Mutations in a nanobody against an HxlR family transcriptional regulator

Target, an HxlR family transcriptional regulator from Actinomycetes: MATGLTGYDLLAEACPTRQVVYRLGDKWTLLVLYALSQRPHRFRELQRAVEGISQRMLTQTLRGLERDGLVDRAVAPTTPPQVTYSLTALGISLSDVVVRVRVWAYENIERIEIARHSYDAAADSDMQ
Starting nanobody, the first parent sequence, numbered sequentially along the chain: EVQLVESGGGLVQAGGSLRLSCVASGITSSTLYMAWYRQPPGNERDWVATINGGYTFYADSVKGRFTVSRDNAKNTLYLQMNSLEPEDTATYYCWDFRYKIWGQGTLVTVSS

Predicted complex (target, then binder):
Amino acid sequence: MATGLTGYDLLAEACPTRQVVYRLGDKWTLLVLYALSQRPHRFRELQRAVEGISQRMLTQTLRGLERDGLVDRAVAPTTPPQVTYSLTALGISLSDVVVRVRVWAYENIERIEIARHSYDAAADSDMQ
Amino acid sequence: EVQLVESGGGLVQAGGSLRLSCVASGITSSTLYMAWYRQPPGNERDWVATINGGYTFYADSVKGRFTVSRDNAKNTLYLQMNSLEPEDTATYYCWDFRYKIWGQGTLVTVSS
Repeated sequence: MATGLTGYDLLAEACPTRQVVYRLGDKWTLLVLYALSQRPHRFRELQRAVEGISQRMLTQTLRGLERDGLVDRAVAPTTPPQVTYSLTALGISLSDVVVRVRVWAYENIERIEIARHSYDAAADSDMQ
Repeated sequence: EVQLVESGGGLVQAGGSLRLSCVASGITSSTLYMAWYRQPPGNERDWVATINGGYTFYADSVKGRFTVSRDNAKNTLYLQMNSLEPEDTATYYCWDFRYKIWGQGTLVTVSS
């Protein structure tokens, strides 16, 4: 074993790979990546596509994704300047995972709702 | 050096069908993230459809009428266009998101 960097442990507190998992666990980050997995967007298009996101939250999310090398921000030299966000090569490699999360969620939401209903019914019982 | 060459455009009557092809050459990876765009006369290039990891996405204006697909053995992206309308008249381009390149385009004219 000569590869000192192959020893990552996601369950270790200091493991740097946790930063990636924490980012993906944010609902805005996952939704923004899903929208960009379909096509590039301008800021306002992306804000409309991700319903409920504020301008500040979208800015913060995009800056984090750009900092992680997952999203490119391209500025065309027009008047006014046109800014477009797209996935990098690294971001494209992640987009397959993001789309699979969506597929799993769509396929299982009804099963999850049934389970939630059963749990809530049992929790309301005074006969416990 | 990756090149994209579209073909299959032409004149078709409203209600008709047409299949476009985009042949990619110089490919170094089987994992492609590609799309079809179209540019109506005098207008900006609009997104039509994307294929990513076997999943497909469509603009609302073409859902149910257009199908994007890929033949990996031929390194070819297809766009099957059914129930064509005069509003579908445009030059159609394929786009590769990884290499950030366009094809030359193929003209589709839908007569009323």

All the structures here, and all the changes in binding, are computed rather than measured, so read every effect as a prediction.

1. Gain, loss or no change from T50S + F57L + F97L? Loss, by the model's estimate, so the parent sequence stays as it is. In the parent sequence, T50 in CDR2 hydrogen-bonds to the backbone of the target's Q38, F57 in CDR2 packs against the target's Y34, Q38 and V99, and F97 in CDR3 lies on R39 and P40. The model gives no dependable placement for the variant, so its new contacts can't be read. Two aromatic rings become smaller leucines, which may cost packing, but the round can't say which mutation matters.

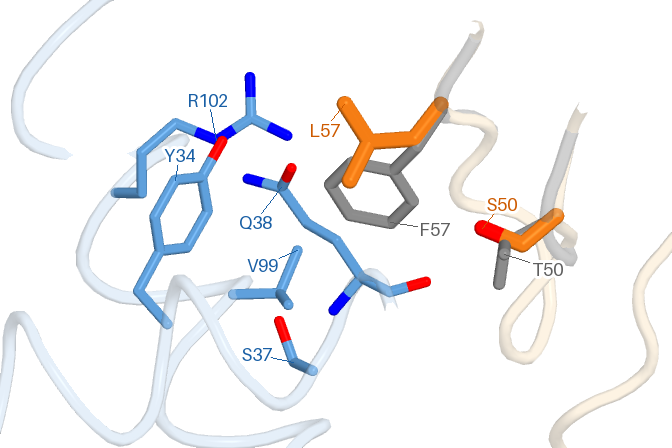
Close-up of F57L and T50S laid onto the earlier design's pose, with the old side chains in gray, the new ones in orange and the target's Y34, S37, Q38, V99 and R102 in blue. Throughout, dashed lines are the polar contacts of just the one model drawn; a bond that most other predictions lack is treated as absent in the text.

2. If we make N52Y, do we lose affinity? Yes, predicted affinity falls, and N52 stays. This CDR2 asparagine hydrogen-bonds to the target's S95 and to the backbone of S37, both on helices. The modelled position of Y52 is too uncertain to show what replaces those bonds. Tyrosine can hydrogen-bond too, so a likely reason is size: it is much bulkier than asparagine, and may not fit where the smaller side chain does.

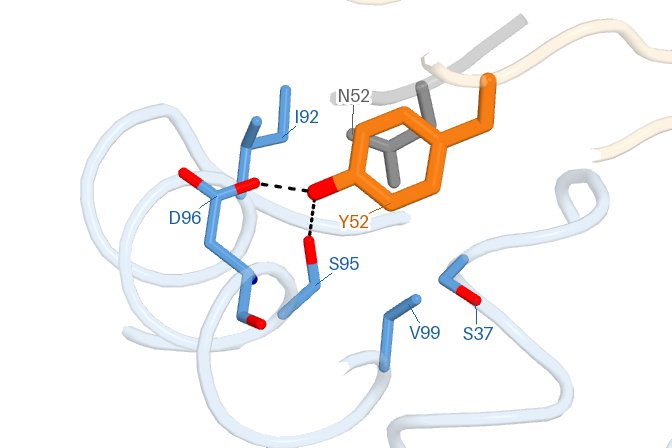
Close-up of N52Y with the target's S37, I92, S95, D96 and V99.

3. What happens to binding if we go with F57M? It gets weaker, according to the prediction, and the parent sequence is unchanged. F57 packs against Y34, Q38 and V99 on the target's helices. Methionine is also greasy, but it has no aromatic ring, and that may be what the site misses. With this mutation made alone, the loss belongs to position 57, although the model can't place M57 well enough to show which contacts go.

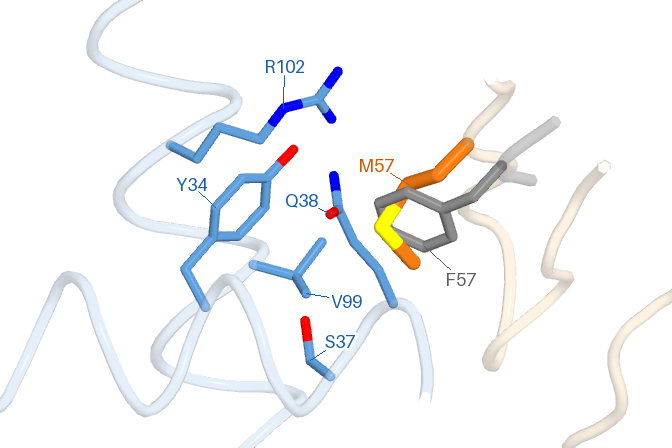
Close-up of F57M with the target's Y34, S37, Q38, V99 and R102.

4. Gain, loss or no change from T50I + G53D + R98Q? Loss is the prediction, and none of the three is kept. T50 brings a hydrogen bond to the backbone of Q38, which isoleucine's side chain can't make. G53 in CDR2 only grazes the target's D96, and an aspartate there would bring a second negative charge near the first. R98 in CDR3 has just a light touch on I92. These are reasons for suspicion, not proof: the variant's pose is unreliable, and the three mutations are never separated here.

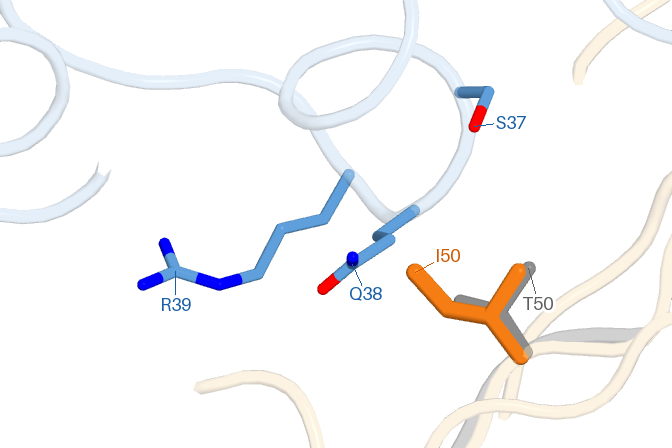
Close-up of T50I laid onto the earlier design's pose, with the target's S37, Q38 and R39.

5. If we make Y55W, do we lose affinity? No, we are predicted to gain it, and W55 joins the parent sequence. Y55 in CDR2 packs on the target's V99 and V103. W55 keeps both, adds packing on R100 and makes a hydrogen bond to D96. Tryptophan's larger aromatic surface, with a polar group on it, plausibly suits this helix, where greasy and charged residues lie side by side. The gain comes even though Y33 loses a hydrogen bond to the backbone of L36.

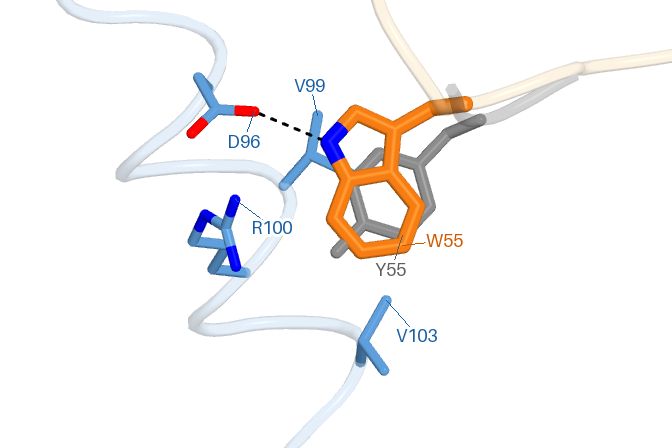
Close-up of Y55W with the target's D96, V99, R100 and V103.

6. What happens to binding if we go with N52A + W55N + K100Q? It gets much weaker in the prediction, and the parent sequence stands. Each mutation removes a side chain with work to do. N52 hydrogen-bonds to S95, and W55 holds D96, V99, R100 and V103. K100 in CDR3 forms a salt bridge with the target's D72 and hydrogen bonds to S86 and the backbone of L87. Glutamine has no charge, so it can't keep the salt bridge. The new pose is unclear, and the blame can't be divided.

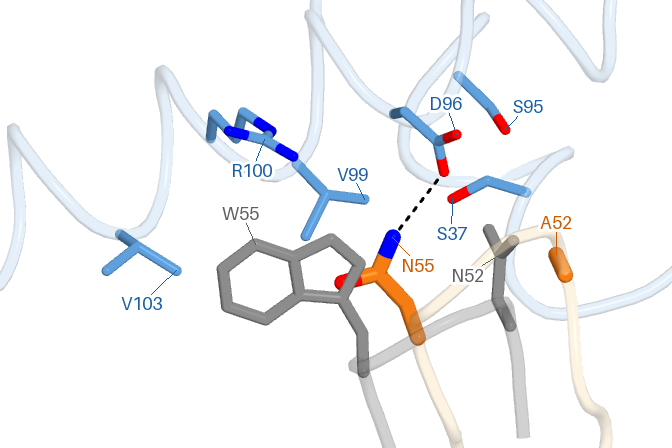
Close-up of W55N and N52A with the target's S37, S95, D96, V99, R100 and V103.

7. Gain, loss or no change from Y33L + N52H + R98Y? A large loss, as modelled, so nothing is carried forward. Y33 in CDR1 packs on the target's I92 and hydrogen-bonds to the backbone of S37. Leucine can offer greasy packing but no side-chain hydrogen bond. N52 gives up its bond to S95 unless histidine can replace it, and R98 has little contact to lose. The model doesn't settle where the new side chains go, so the round shows only that the trio fails together.

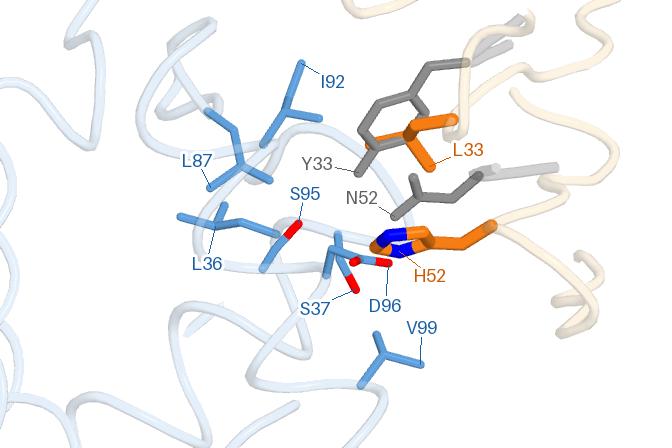
Close-up of Y33L and N52H with the target's L36, S37, L87, I92, S95, D96 and V99.

8. If we make R98Q, do we lose affinity? No, predicted affinity rises, and Q98 enters the parent sequence. The contacts don't explain this. R98 merely brushes I92, and Q98 has no lasting contact with the target at all. One possibility is that a positive charge beside greasy I92, with no partner of its own, costs more than it brings, while glutamine stays polar without the charge. The same mutation sits in the losing group of round 4, which shows how little a group says about any one member.

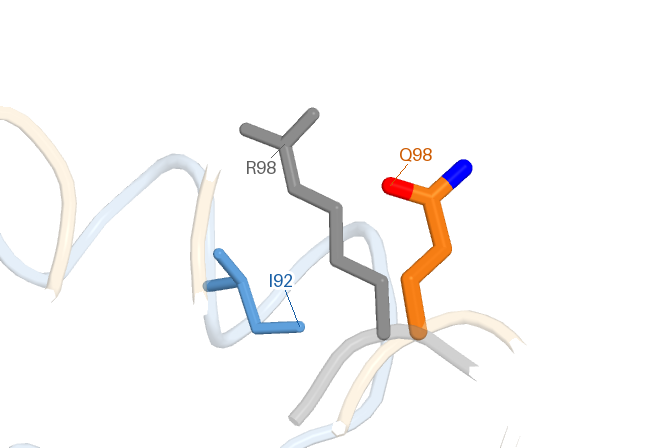
Close-up of R98Q with the target's I92.

9. What happens to binding if we go with S30G + Y33I + M34A? It improves, the model predicts, and all three are carried forward. The direct contacts alone wouldn't suggest it: Y33 loses its hydrogen bonds to the backbone of L36 and S37, and I33 just grazes I92. Residues 30 and 34, also in CDR1, don't contact the target before or after. Elsewhere, W95 in CDR3 now packs on P40, F97 trades P40 for R39, and K100 hydrogen-bonds to S86. Perhaps the smaller side chains let the loops resettle, but no single mutation can take the credit.

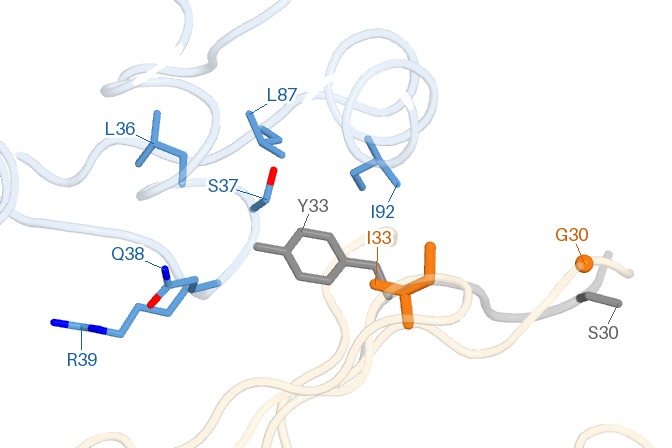
Close-up of Y33I and S30G with the target's L36, S37, Q38, R39, L87 and I92.

10. Gain, loss or no change from I33F + W55Y + Q98E? Loss, and a large one by prediction, so the parent sequence holds. F33 actually improves its local contacts, packing on S37 and I92. Y55, however, keeps only V99 and V103, losing the hydrogen bond to D96 and the packing on R100. E98 touches I92 as lightly as Q98 does. The loss at position 55 mirrors the gain of round 5 and is a reasonable suspect, but the new negative charge at 98 can't be ruled out.

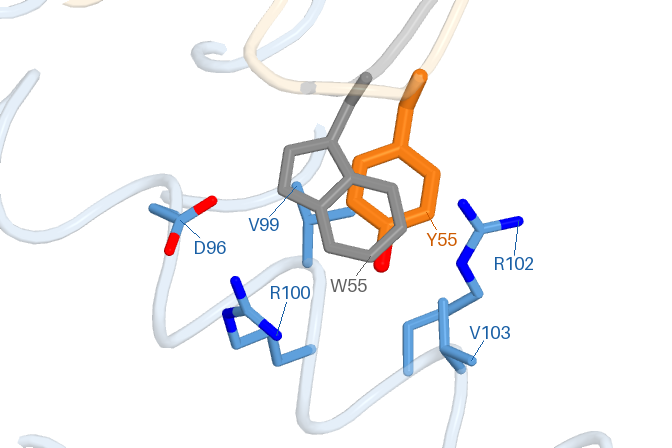
Close-up of W55Y with the target's D96, V99, R100, R102 and V103.

11. If we make W55S + F57W + F97Y, do we lose affinity? Yes, affinity is expected to fall, and the parent sequence remains. Yet two of the newcomers look busy. W57 adds a hydrogen bond to Y34 and packing on V99, and Y97 hydrogen-bonds to the backbone of L36 and L87 while packing on R39, P40, S86, L87 and I92. Against that, S55 swaps all of W55's contacts for one hydrogen bond to R102, N52 loses the backbone of S37, and K100 loses S86. Serine is too small to replace tryptophan's packing, which may outweigh the rest.

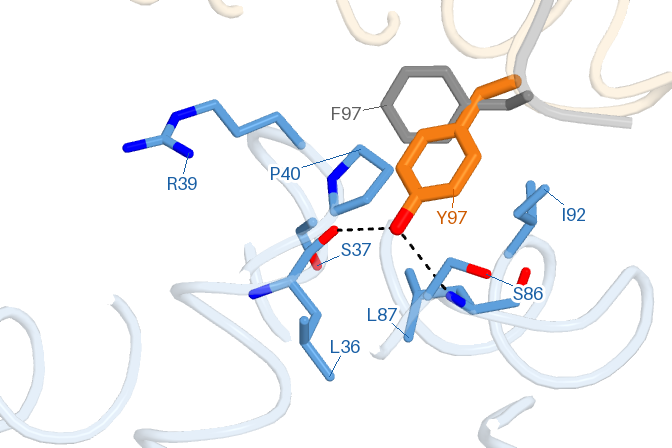
Close-up of F97Y with the target's L36, S37, R39, P40, S86, L87 and I92.

12. What happens to binding if we go with I33F + T50S + F97E? It improves in the prediction, and all three join the parent sequence. F33 packs on S37, Q38 and I92, where I33 barely reaches I92. S50 keeps the hydrogen bond to the backbone of Q38 with a smaller side chain. E97 gives up F97's packing on S37, Q38 and R39, but rests on P40 and I92 and hydrogen-bonds to the backbone of L87. A plausible reading is that the aromatic ring at 33 fills a greasy patch, but the group shares the credit.

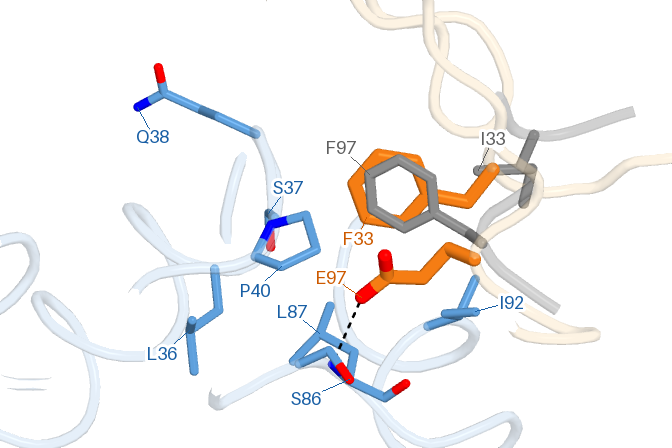
Close-up of F97E and I33F with the target's L36, S37, Q38, P40, S86, L87 and I92.

13. Gain, loss or no change from E97F? Loss, the model says, so E97 stays. This reverses one mutation of the previous round and so tests it alone. F97 packs only on P40, while E97 also reaches I92 and hydrogen-bonds to the backbone of L87. K100 loses its own bond to that backbone as well. Phenylalanine's side chain can't hydrogen-bond as glutamate's does, which probably accounts for part of the drop.

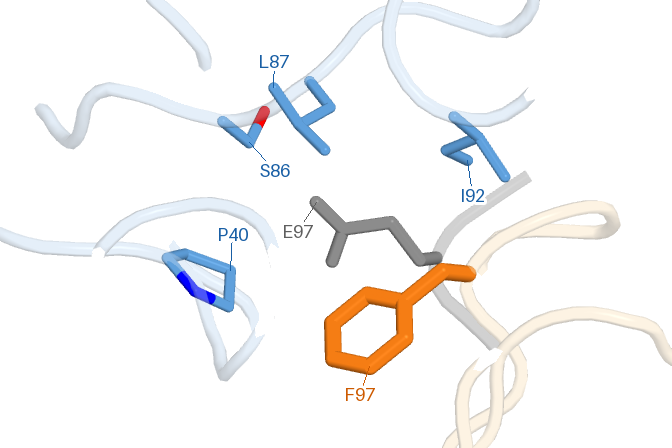
Close-up of E97F with the target's P40, S86, L87 and I92.

14. If we make F33N, do we lose affinity? Yes, and the predicted fall is large, so F33 is kept. N33 holds on to I92 but loses S37 and Q38. Around it, the hydrogen bonds from N52 to S95 and from W55 to D96 disappear, and F57 leaves Y34. Some contacts appear in return: the backbone of G54 bonds to D96, W55 packs on D96, and F57 packs on S37. They don't make up the difference. Asparagine is small and polar, probably a poor match for a patch that phenylalanine fills with greasy surface.

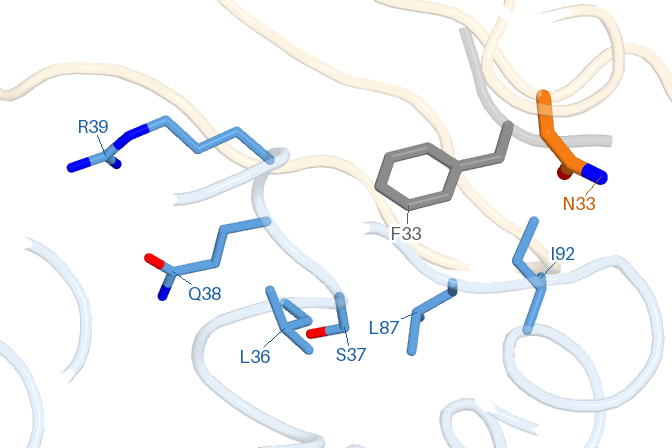
Close-up of F33N with the target's L36, S37, Q38, R39, L87 and I92.

15. What happens to binding if we go with S50K? It becomes far weaker, as predicted, and S50 remains. Serine's one contact here is its hydrogen bond to the backbone of Q38. Lysine is long and positively charged, and probably asks for more room than this spot gives. The model can't place K50 with confidence, so that remains an inference, but the loss itself comes from this one mutation.

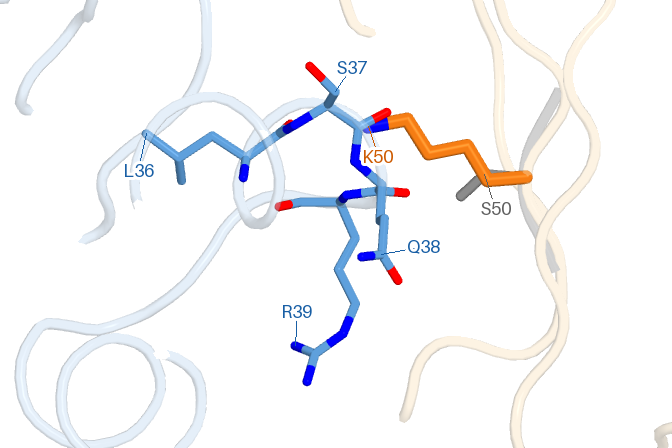
Close-up of S50K laid onto the earlier design's pose, with the target's L36, S37, Q38 and R39.

16. Gain, loss or no change from L32Q + F33N + F57Y? A large loss is predicted, and the parent sequence carries on. L32 in CDR1 packs on I92, F33 on S37, Q38 and I92, and F57 on Y34 and Q38. All three mutations add polarity to greasy side chains, which is likely to weaken such packing. F33N is already costly alone in round 14, so the group doesn't show what L32Q or F57Y adds, and the pose is too vague to help.

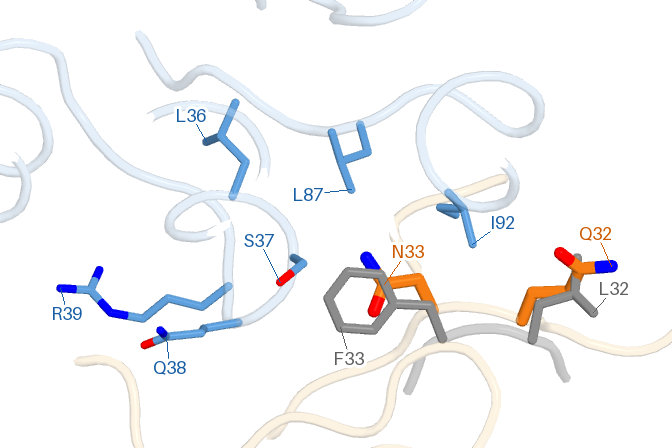
Close-up of F33N and L32Q with the target's L36, S37, Q38, R39, L87 and I92.

17. If we make N52M + F57H + Q98K, do we lose affinity? Yes, a great deal of it in the model's estimate, and no mutation is kept. N52 hydrogen-bonds to S95 and to the backbone of S37, and methionine is a poor substitute for that. F57 gives up a greasy ring for a more polar one, and K98 restores a positive charge near I92. Any of these could hurt, but no trustworthy pose exists to separate them.

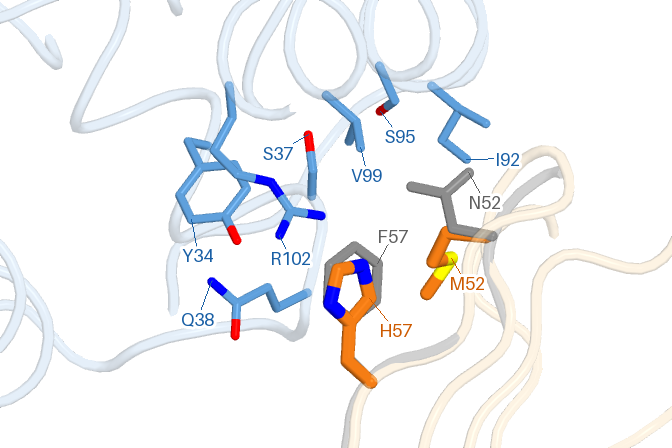
Close-up of F57H and N52M laid onto the earlier design's pose, with the target's Y34, S37, Q38, I92, S95, V99 and R102.

18. What happens to binding if we go with W55M + F57E + E97L? It drops sharply, by prediction, and the parent sequence is untouched. Methionine can't replace W55's hydrogen bond to D96, and leucine can't replace E97's bond to the backbone of L87. At 57, glutamate puts a negative charge where phenylalanine packs on Y34 and Q38. The chemistry looks mismatched at all three positions, but their shares stay unknown, and the variant's contacts are unresolved.

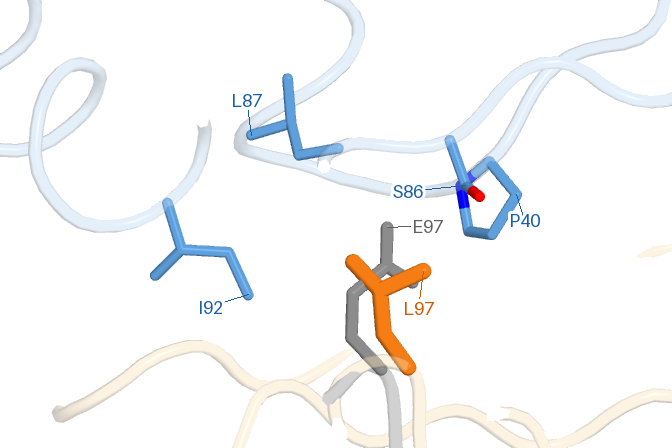
Close-up of E97L with the target's P40, S86, L87 and I92.

19. Gain, loss or no change from L32F + F33P + E97Q? Loss again, predicted to be large, so the parent sequence keeps L32, F33 and E97. F32 finds no lasting contact, whereas L32 packs on I92. P33 keeps I92 but loses S37 and Q38. Q97 brushes several target residues without holding any firmly, and K100 loses its hydrogen bond to S86. Proline has no aromatic ring to fill the patch at 33, which may contribute, though the three changes can't be told apart.

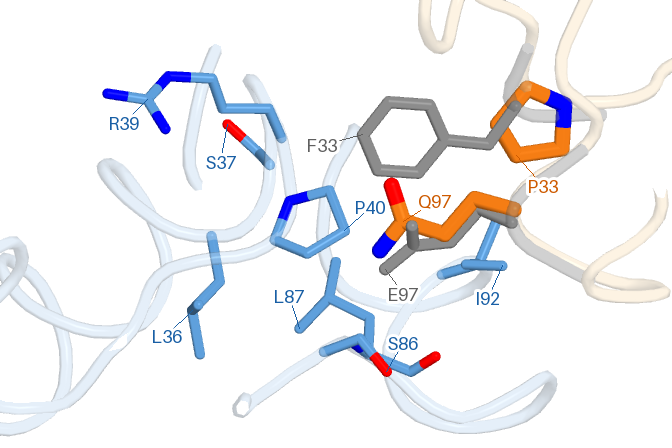
Close-up of E97Q and F33P with the target's L36, S37, R39, P40, S86, L87 and I92.

The best design overall is therefore the parent sequence set in round 12. Compared with the start it carries S30G, Y33F, M34A, T50S, Y55W, F97E and R98Q, and its binding is predicted to be far stronger.

Final design: EVQLVESGGGLVQAGGSLRLSCVASGITSGTLFAAWYRQPPGNERDWVASINGGWTFYADSVKGRFTVSRDNAKNTLYLQMNSLEPEDTATYYCWDEQYKIWGQGTLVTVSS

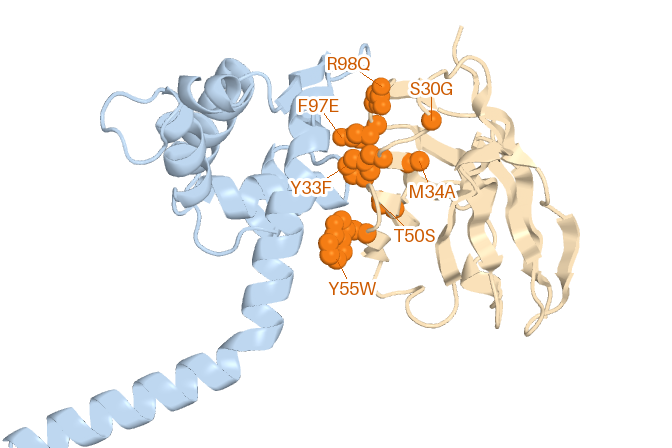
The whole final complex, with the target in pale blue, the binder in pale orange and the side chains that differ from the start as orange spheres.

What does this target want from a binder? The predictions favor a greasy, aromatic center with polar contacts around it. At 33, phenylalanine suits the patch around S37, Q38 and I92; asparagine alone is costly, while the edge over isoleucine is seen only within a group. At 55, tryptophan beats tyrosine in a direct test, reaching D96, V99, R100 and V103. At 57, phenylalanine is favored: methionine loses alone, and every other replacement loses in company.

The polar positions are just as particular. At 52, asparagine serves S95 and the backbone of S37, and tyrosine alone does worse. At 50, a small side chain that can hydrogen-bond to the backbone of Q38 is favored; lysine is strongly disfavored, and serine against threonine is never tested alone. At 97, glutamate beats phenylalanine directly. At 100, lysine faces D72 with the opposite charge, and its only replacement, glutamine, fails in a group. At 98, glutamine beats arginine alone, for reasons the contacts don't show.

L32 is best left in place, though its replacements fail only in groups. The roles of G30 and A34 remain open. Above all, the predictions advise against polar or charged side chains in the greasy patches at 33 and 57, bulk at 50 and 52, and giving up the tryptophan at 55.